# Mutating a nanobody against a gamma-butyrobetaine hydroxylase-like protein

The target is a gamma-butyrobetaine hydroxylase-like N-terminal domain-containing protein.

Target sequence: MSEPMPTLTRLERRQVDLHLTYDDGSEFTVSYDDLRHACPCAKCAPSRNDDETSKSLRRQVEALPPTKPTVRTVGNYALTFDWEDAGCSSGIYRFERLWALANRQDPDGGKPYVHGAW

Starting nanobody, numbered sequentially rather than by an antibody scheme: DVQLVESGGGLVNPGGSLRLSCAASGRTFSKHQMGWFRQAPGKEREFVVAIAHNGRTSDAVSLEGRFTISRDNAKNTVYLQINSLRPEDTAVYYCASFFSGTGVVLVNDDAYDYWGQGTLVTVSS

Folding the sequences together gives this model.
């Protein structure tokens, strides 16, 4: 399991979460709240740099209306989720990020977001 | 723009088999994920089986492996083989597709951009 990351083979949208199936037969769920809180876009990522803004982002996400996202593929390496008006739809979730979320690991790998050399 | 036309539906006895075809028009068929859905009267449309562009397939577990998808890129056609037919398999069967760069099977119907008009399968009792 810890060797190469297994390949995601199936994604099903459920009422409040994604159900993910991998080629080693493993299955996981990722809640929409966790998915939206972990959005990797440049607007959302800085909010996870410290605990207080991360908690604030989570509260904002949890206040959003319930919506199943439209799922679209990006190249051969990622997915995007369109929440319409119920969340940030700008994030591109690489399969490594989805795997981390599925396993309740830090999707940022302990690395804070660093805006360019400013 | 892709158009999909299903064929091969009809009346069949329980325990029988049937093969449905879905002819696709337009280019890029080989890069689309192709799926079959069905809708019985009074029920919501449900996922049956799909095949990704790389040949990976995934089916609805509740259908117990009785439904098999295959594709023939030279003929721009996808097939649904239905075995051990039961009266509850009576439904309109739809072919659907979307362009995908991954081998991830998406099983929710709103992931699919293009839809056929459907072909009716009736399993007699």
């Amino acid at each position: 399991m810890s060797e190469p990351m297994p390949t995601l083979t199936r994604l099903e949208r459920r009422q409040v979460d994604l159900h993910l199936t991998y080629d080693d037969g493993s299955e996981f769920t990722v809640s929409y709240d966790d998915l939206r809180h972990a959005c990797p876009c440049a607007k959302c990522a800085p909010s996870r740099n410290d605990d207080e803004t991360s908690k604030s982002l989570r509260r904002q996400v949890e206040a959003l209306p319930p919506t199943k996202p439209t799922v679209r593929t990006v190249g051969n390496y990622a997915l995007t989720f369109d929440w319409e008006d119920a969340g940030c739809s700008s994030g591109i979730y690489r399969f490594e990020r989805l795997w981390a979320l599925a396993n309740r690991q830090d999707p940022d790998g302990g690395k804070p977001y660093v805006h360019g050399a400013w | 723009d892709v158009q999909l036309v299903e064929s091969g539906g009809g009346l069949v006895n329980p325990g029988g088999s049937l093969r449905l075809s879905c002819a696709a028009s337009g280019r890029t068929f080989s890069k689309h994920q192709m799926g079959w859905f069905r809708q019985a009267p009074g029920k919501e449309r449900e996922f049956v089986v799909a095949i990704a562009h790389n040949g990976r397939t995934s089916d609805a577990v509740s259908l117990e492996g009785r439904f098999t998808i295959s594709r023939d890129n030279a003929k721009n056609t996808v097939y649904l083989q239905i075995n051990s037919l039961r009266p509850e398999d009576t439904a309109v069967y739809y072919c659907a597709s979307f362009f995908s760069g991954t081998g991830v099977v998406l099983v929710n119907d709103d992931a699919y951009d293009y839809w056929g008009q459907g072909t009716l399968v009736t399993v007699s009792s």

All structures and all effects of mutations described here are computed predictions, not measurements.

## R56Y and D110E

The first mutant combines R56Y in CDR2 with D110E in CDR3, and its predicted binding is weaker than that of the starting design. Tyrosine rests against target T9, as arginine does. Glutamate keeps the salt bridge to target R13 and also touches target T70. Nearby, however, binder L106 loses contact with target L11, and binder N108 loses its hydrogen bond to the R13 backbone. The longer acid may displace the loop, but the two mutations cannot be judged separately.

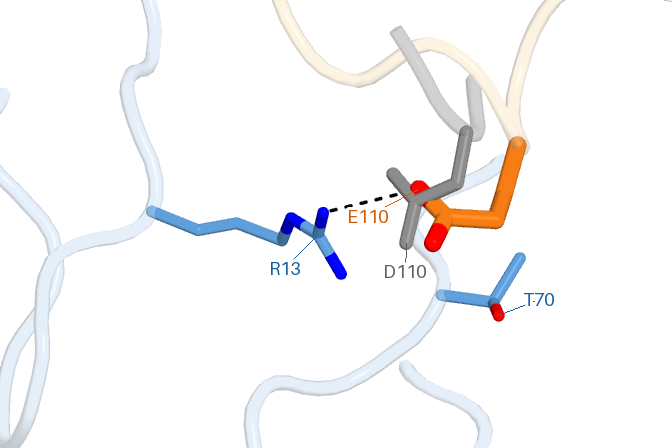
D110E beside target R13 and T70, with the old side chain in gray, the new one in orange and target residues in blue. In every panel, a dashed line is a polar contact in that particular model; the discussion ignores those that don't recur across predictions.

## D59H and V104L

Together, D59H and V104L are predicted to impair binding. Position 59 in CDR2 hydrogen-bonds to target R10 through its backbone, which histidine also does. In CDR3, V104 lies among target L8, R10 and F95; leucine gives up F95 and reaches target T9 and L79. Binder T102, L106 and N108 also lose contacts, although D110 gains a hydrogen bond to target T70. A shift around the larger leucine is plausible, but histidine may contribute.

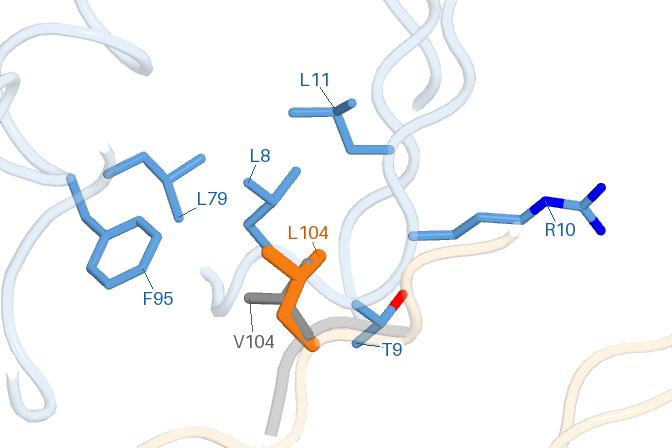
V104L among target L8, T9, R10, L11, L79 and F95.

## N108E

With N108E in CDR3, predicted affinity rises, and this mutant becomes the best design so far. Asparagine lies against target R13 and hydrogen-bonds to its backbone. Glutamate preserves both interactions and adds a salt bridge to the positively charged side chain, the likely source of the gain in this background.

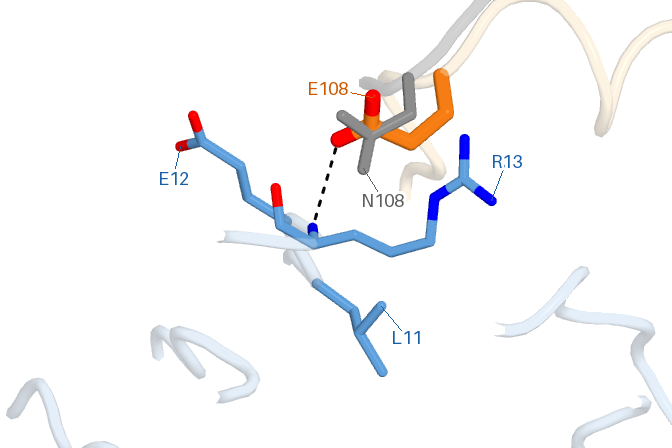
N108E beside target L11, E12 and R13.

## T102S

T102S is predicted to be harmless, but it brings no gain and is not kept. In CDR3, threonine touches target T73, N76 and F95. Serine, which lacks the methyl group, retains N76 and F95, suggesting that the T73 contact is dispensable here.

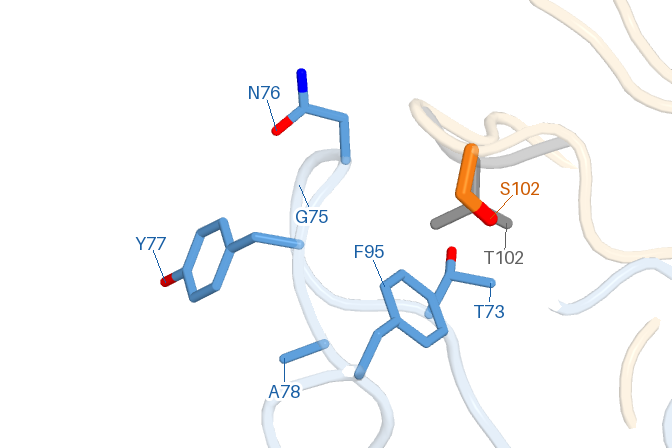
T102S with target T73, N76, F95 and their neighbors.

## V105P

Predicted binding is much weaker with V105P. Binder V105 forms main-chain hydrogen bonds with the backbone of target T9 and L11, pairing CDR3 with a target strand. The mutant cannot be placed reliably on the target, so its contacts are unknown. Proline has no amide hydrogen and restricts the backbone, which probably disrupts this pairing.

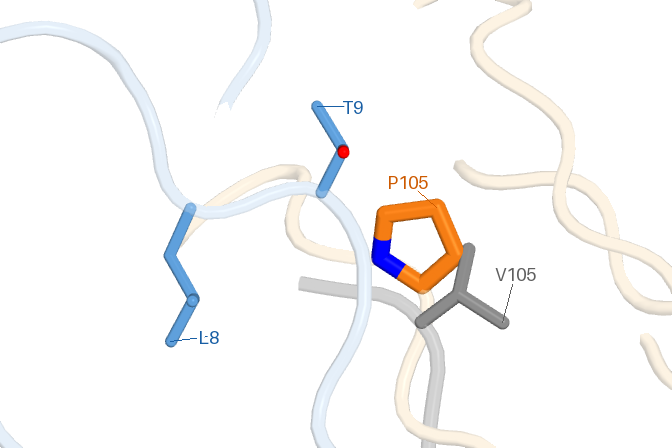
V105P near target L8 and T9.

## T102L

The T102L mutant ranks far worse than the best design so far. Leucine touches the same target residues as threonine, namely T73, N76 and F95, so the contacts alone do not explain the drop. Since serine is tolerated, the site may prefer a small side chain bearing a hydroxyl.

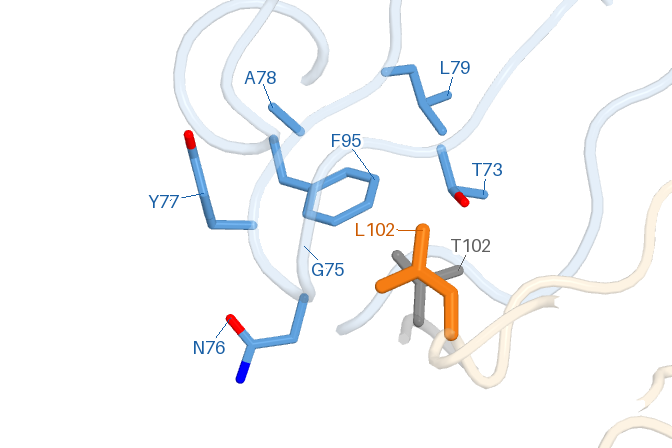
T102L with target T73, N76, F95 and surrounding residues.

## E108W

E108W is predicted to be harmful. Tryptophan spreads across target L11, E12, R13 and V71, but makes neither the salt bridge to R13 nor the hydrogen bond to its backbone. Binder L106 also loses contact with target V71. The broader surface apparently does not make up for the missing polar interactions.

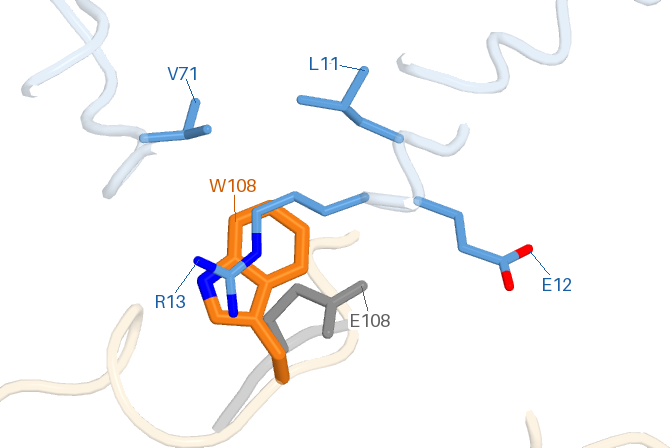
E108W against target L11, E12, R13 and V71.

## T102Y

Predicted affinity falls with T102Y. Tyrosine keeps target N76 and F95, leaves T73, and extends to T7 and L8, hydrogen-bonding to the L8 backbone. Meanwhile, binder V104 trades target F95 for T9. The new interactions may partly offset the cost of bulk, which would explain why tyrosine fares better than leucine but worse than threonine or serine.

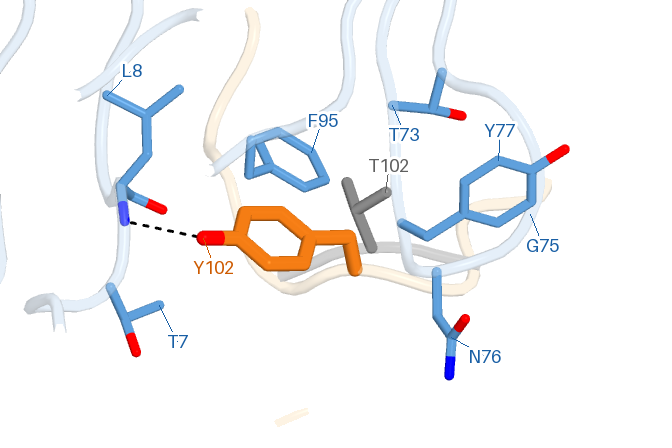
T102Y with target residues including T7, L8, T73, N76 and F95.

## D110N

D110N is predicted to impair binding severely. Asparagine is nearly the same size as aspartate but carries no charge. It touches and hydrogen-bonds to target T70, while the salt bridge to target R13 disappears. So large an effect from so small a change points to the negative charge as the important feature at position 110.

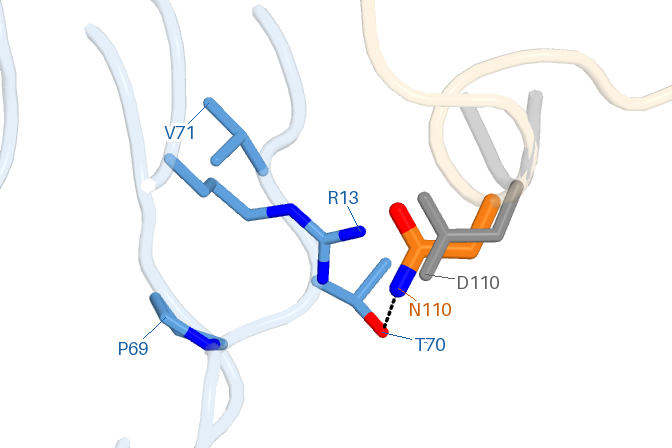
D110N near target R13, P69, T70 and V71.

## G101I

G101I makes predicted binding much stronger and joins N108E in the best design so far. Glycine at this CDR3 position only grazes target T73, G75 and N76. Isoleucine settles against the target loop at G75 and N76, and binder S100 comes into contact with T73. The branched side chain probably fills unused space, and replacing a flexible glycine may also steady CDR3.

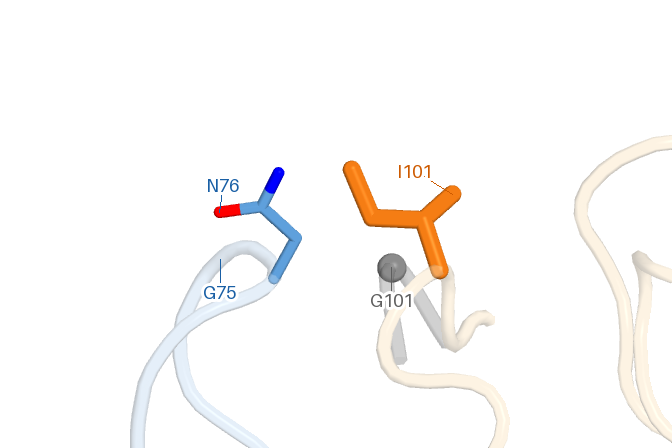
G101I beside target G75 and N76.

## F98L and D110H

The mutant carrying F98L and D110H ranks worse than the new best design so far. Binder position 98 makes only marginal contact with target T73 with either side chain. Histidine at 110 hydrogen-bonds to target R13, V71 and R72, but lacks aspartate's salt bridge to R13 and the hydrogen bond that aspartate now makes to T70. This fits a preference for negative charge at 110, although an effect of F98L cannot be excluded.

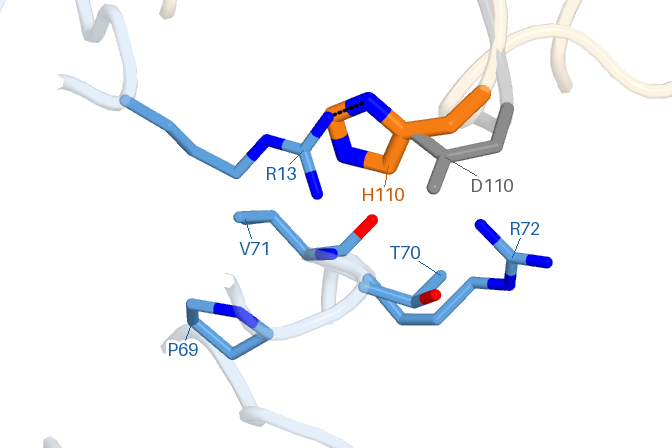
D110H with target R13, P69, T70, V71 and R72.

## L106I

L106I lowers predicted affinity. In CDR3, leucine nestles against the hydrophobic target residues L11 and V71. Isoleucine only brushes these and T73, and binder S100 loses a hydrogen bond to target T73. The two side chains have the same volume, so branching closer to the backbone seems to give a poorer fit.

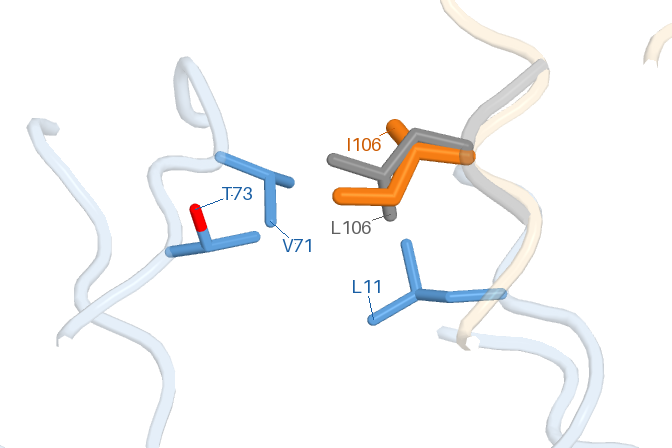
L106I near target L11, V71 and T73.

## E108N

The reversion E108N leaves predicted binding about the same, so the best design so far keeps glutamate. Asparagine gives up the salt bridge to target R13 but still touches that residue and hydrogen-bonds to its backbone. The charge that appeared helpful earlier seems to matter less now that binder I101 is present.

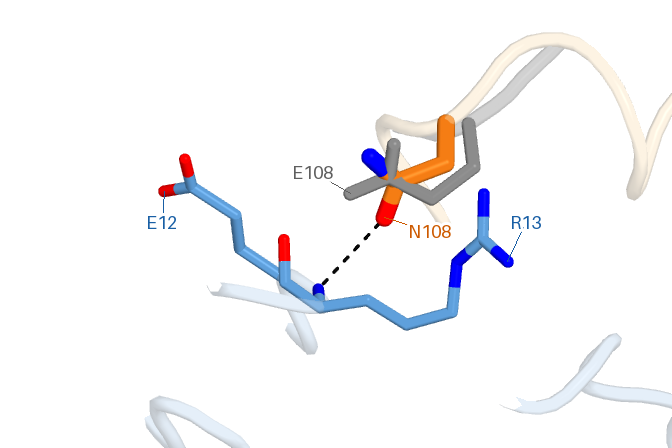
E108N beside target E12 and R13.

## A111D

A111D in CDR3 is predicted to be neutral and is not adopted. Alanine scarcely reaches target V71, whereas aspartate forms a salt bridge with target R13. Binder E108 now pairs with target K68 but also lies close to the negatively charged target E12. In addition, binder S100 loses its hold on target T73, and L106 leaves target V71. These gains and losses may roughly cancel.

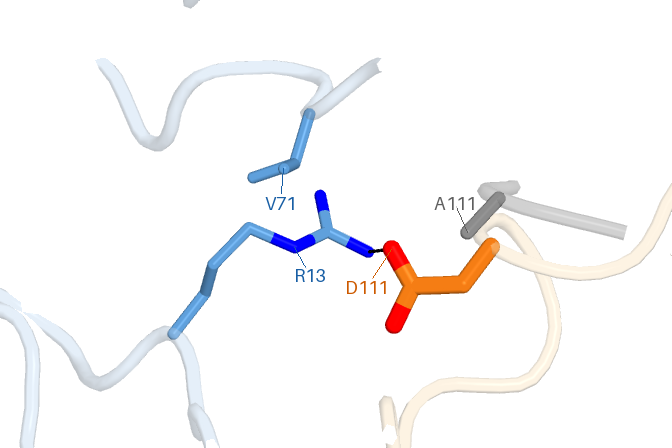
A111D near target R13 and V71.

## S58T

Predicted affinity falls sharply with S58T. In CDR2, serine hydrogen-bonds to target R10, while threonine merely rests against it. Both carry a hydroxyl, so the added methyl group probably keeps it from taking the orientation that the bond requires.

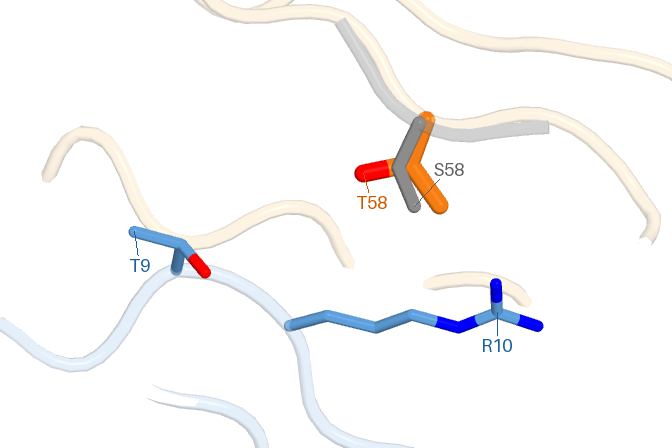
S58T beside target T9 and R10.

## V105Y

V105Y is predicted to be very harmful. Tyrosine retains the backbone pairing with target T9 and L11 and adds contact with T9 and R10. Elsewhere, hydrogen bonds from binder S100 to target T73 and from binder D110 to target T70 are lost. The large ring may unsettle the loop, though these changes do not clearly account for the size of the drop.

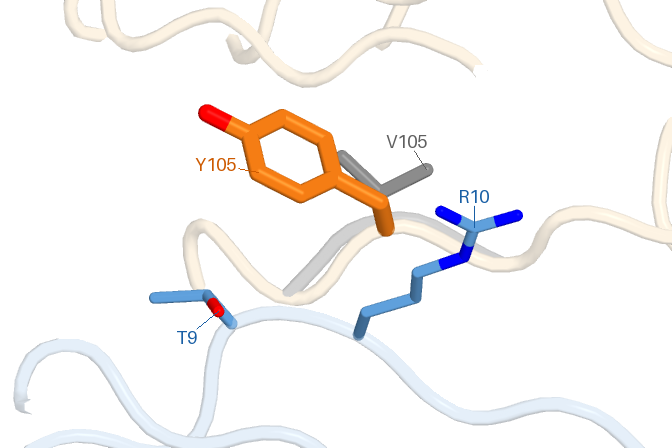
V105Y against target T9 and R10.

## E108N and A111D

Made together, E108N and A111D are predicted to improve binding, and both are kept, although each alone is neutral. D111 supplies a salt bridge to target R13 in place of the one from E108, while N108 maintains the hydrogen bond to the R13 backbone. Binder S100 and L106 lose the same contacts as with A111D alone. The likely difference is that uncharged N108 avoids repulsion from target E12 and from the neighboring binder acids, letting the new salt bridge pay off.

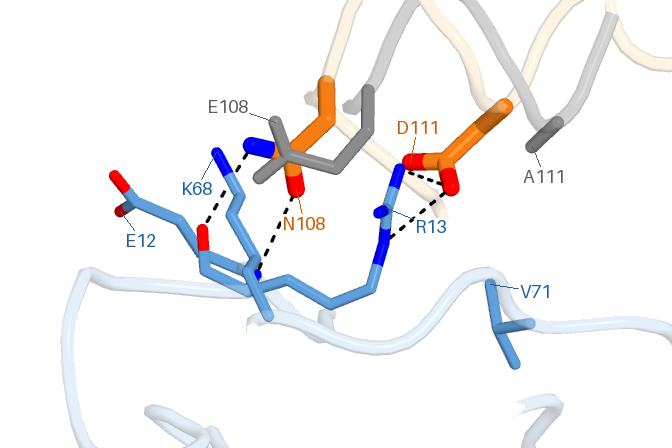
E108N and A111D with target E12, R13, K68 and V71.

## The final design

This last mutant is the best overall, with predicted binding far stronger than at the start. Because position 108 has returned to asparagine, it differs from the starting nanobody only by G101I and A111D. Its interface is modelled with confidence.

Final sequence: DVQLVESGGGLVNPGGSLRLSCAASGRTFSKHQMGWFRQAPGKEREFVVAIAHNGRTSDAVSLEGRFTISRDNAKNTVYLQINSLRPEDTAVYYCASFFSITGVVLVNDDDYDYWGQGTLVTVSS

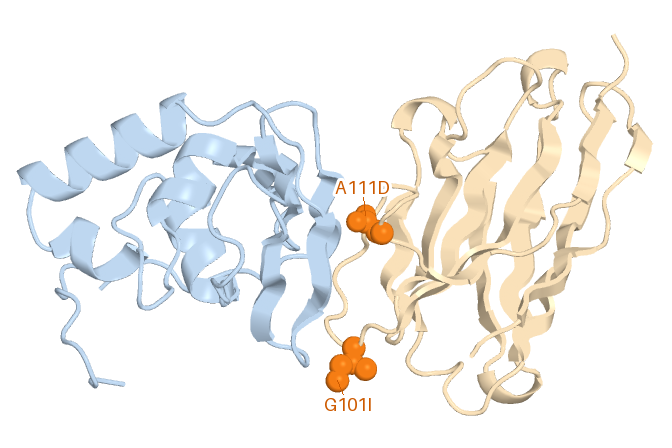
The final complex, with the target in pale blue, the binder in pale orange and the side chains that differ from the start as orange spheres.

## What this target wants from a binder

The predictions favor a CDR3 that pairs its backbone with target T9 and L11 through V105, where valine is strongly preferred to proline or tyrosine. Aliphatic binder residues flank this pairing: V104 against target L8, R10 and F95, L106 against L11, and V107 against R10 and E12. Shape appears to matter, since even isoleucine at 106 ranks worse.

Near target G75 and N76, the predictions favor isoleucine over glycine at binder position 101, and a small threonine or serine rather than leucine or tyrosine at 102. In CDR2, they favor serine at 58, which joins the backbone of D59 in hydrogen-bonding to target R10.

Around target R13, the preferred arrangement is aspartate at binder positions 110 and 111, with asparagine at 108 bonding to the target backbone. The predictions argue against removing the charge at 110, placing tryptophan at 108, or keeping glutamate at 108 once 111 is acidic.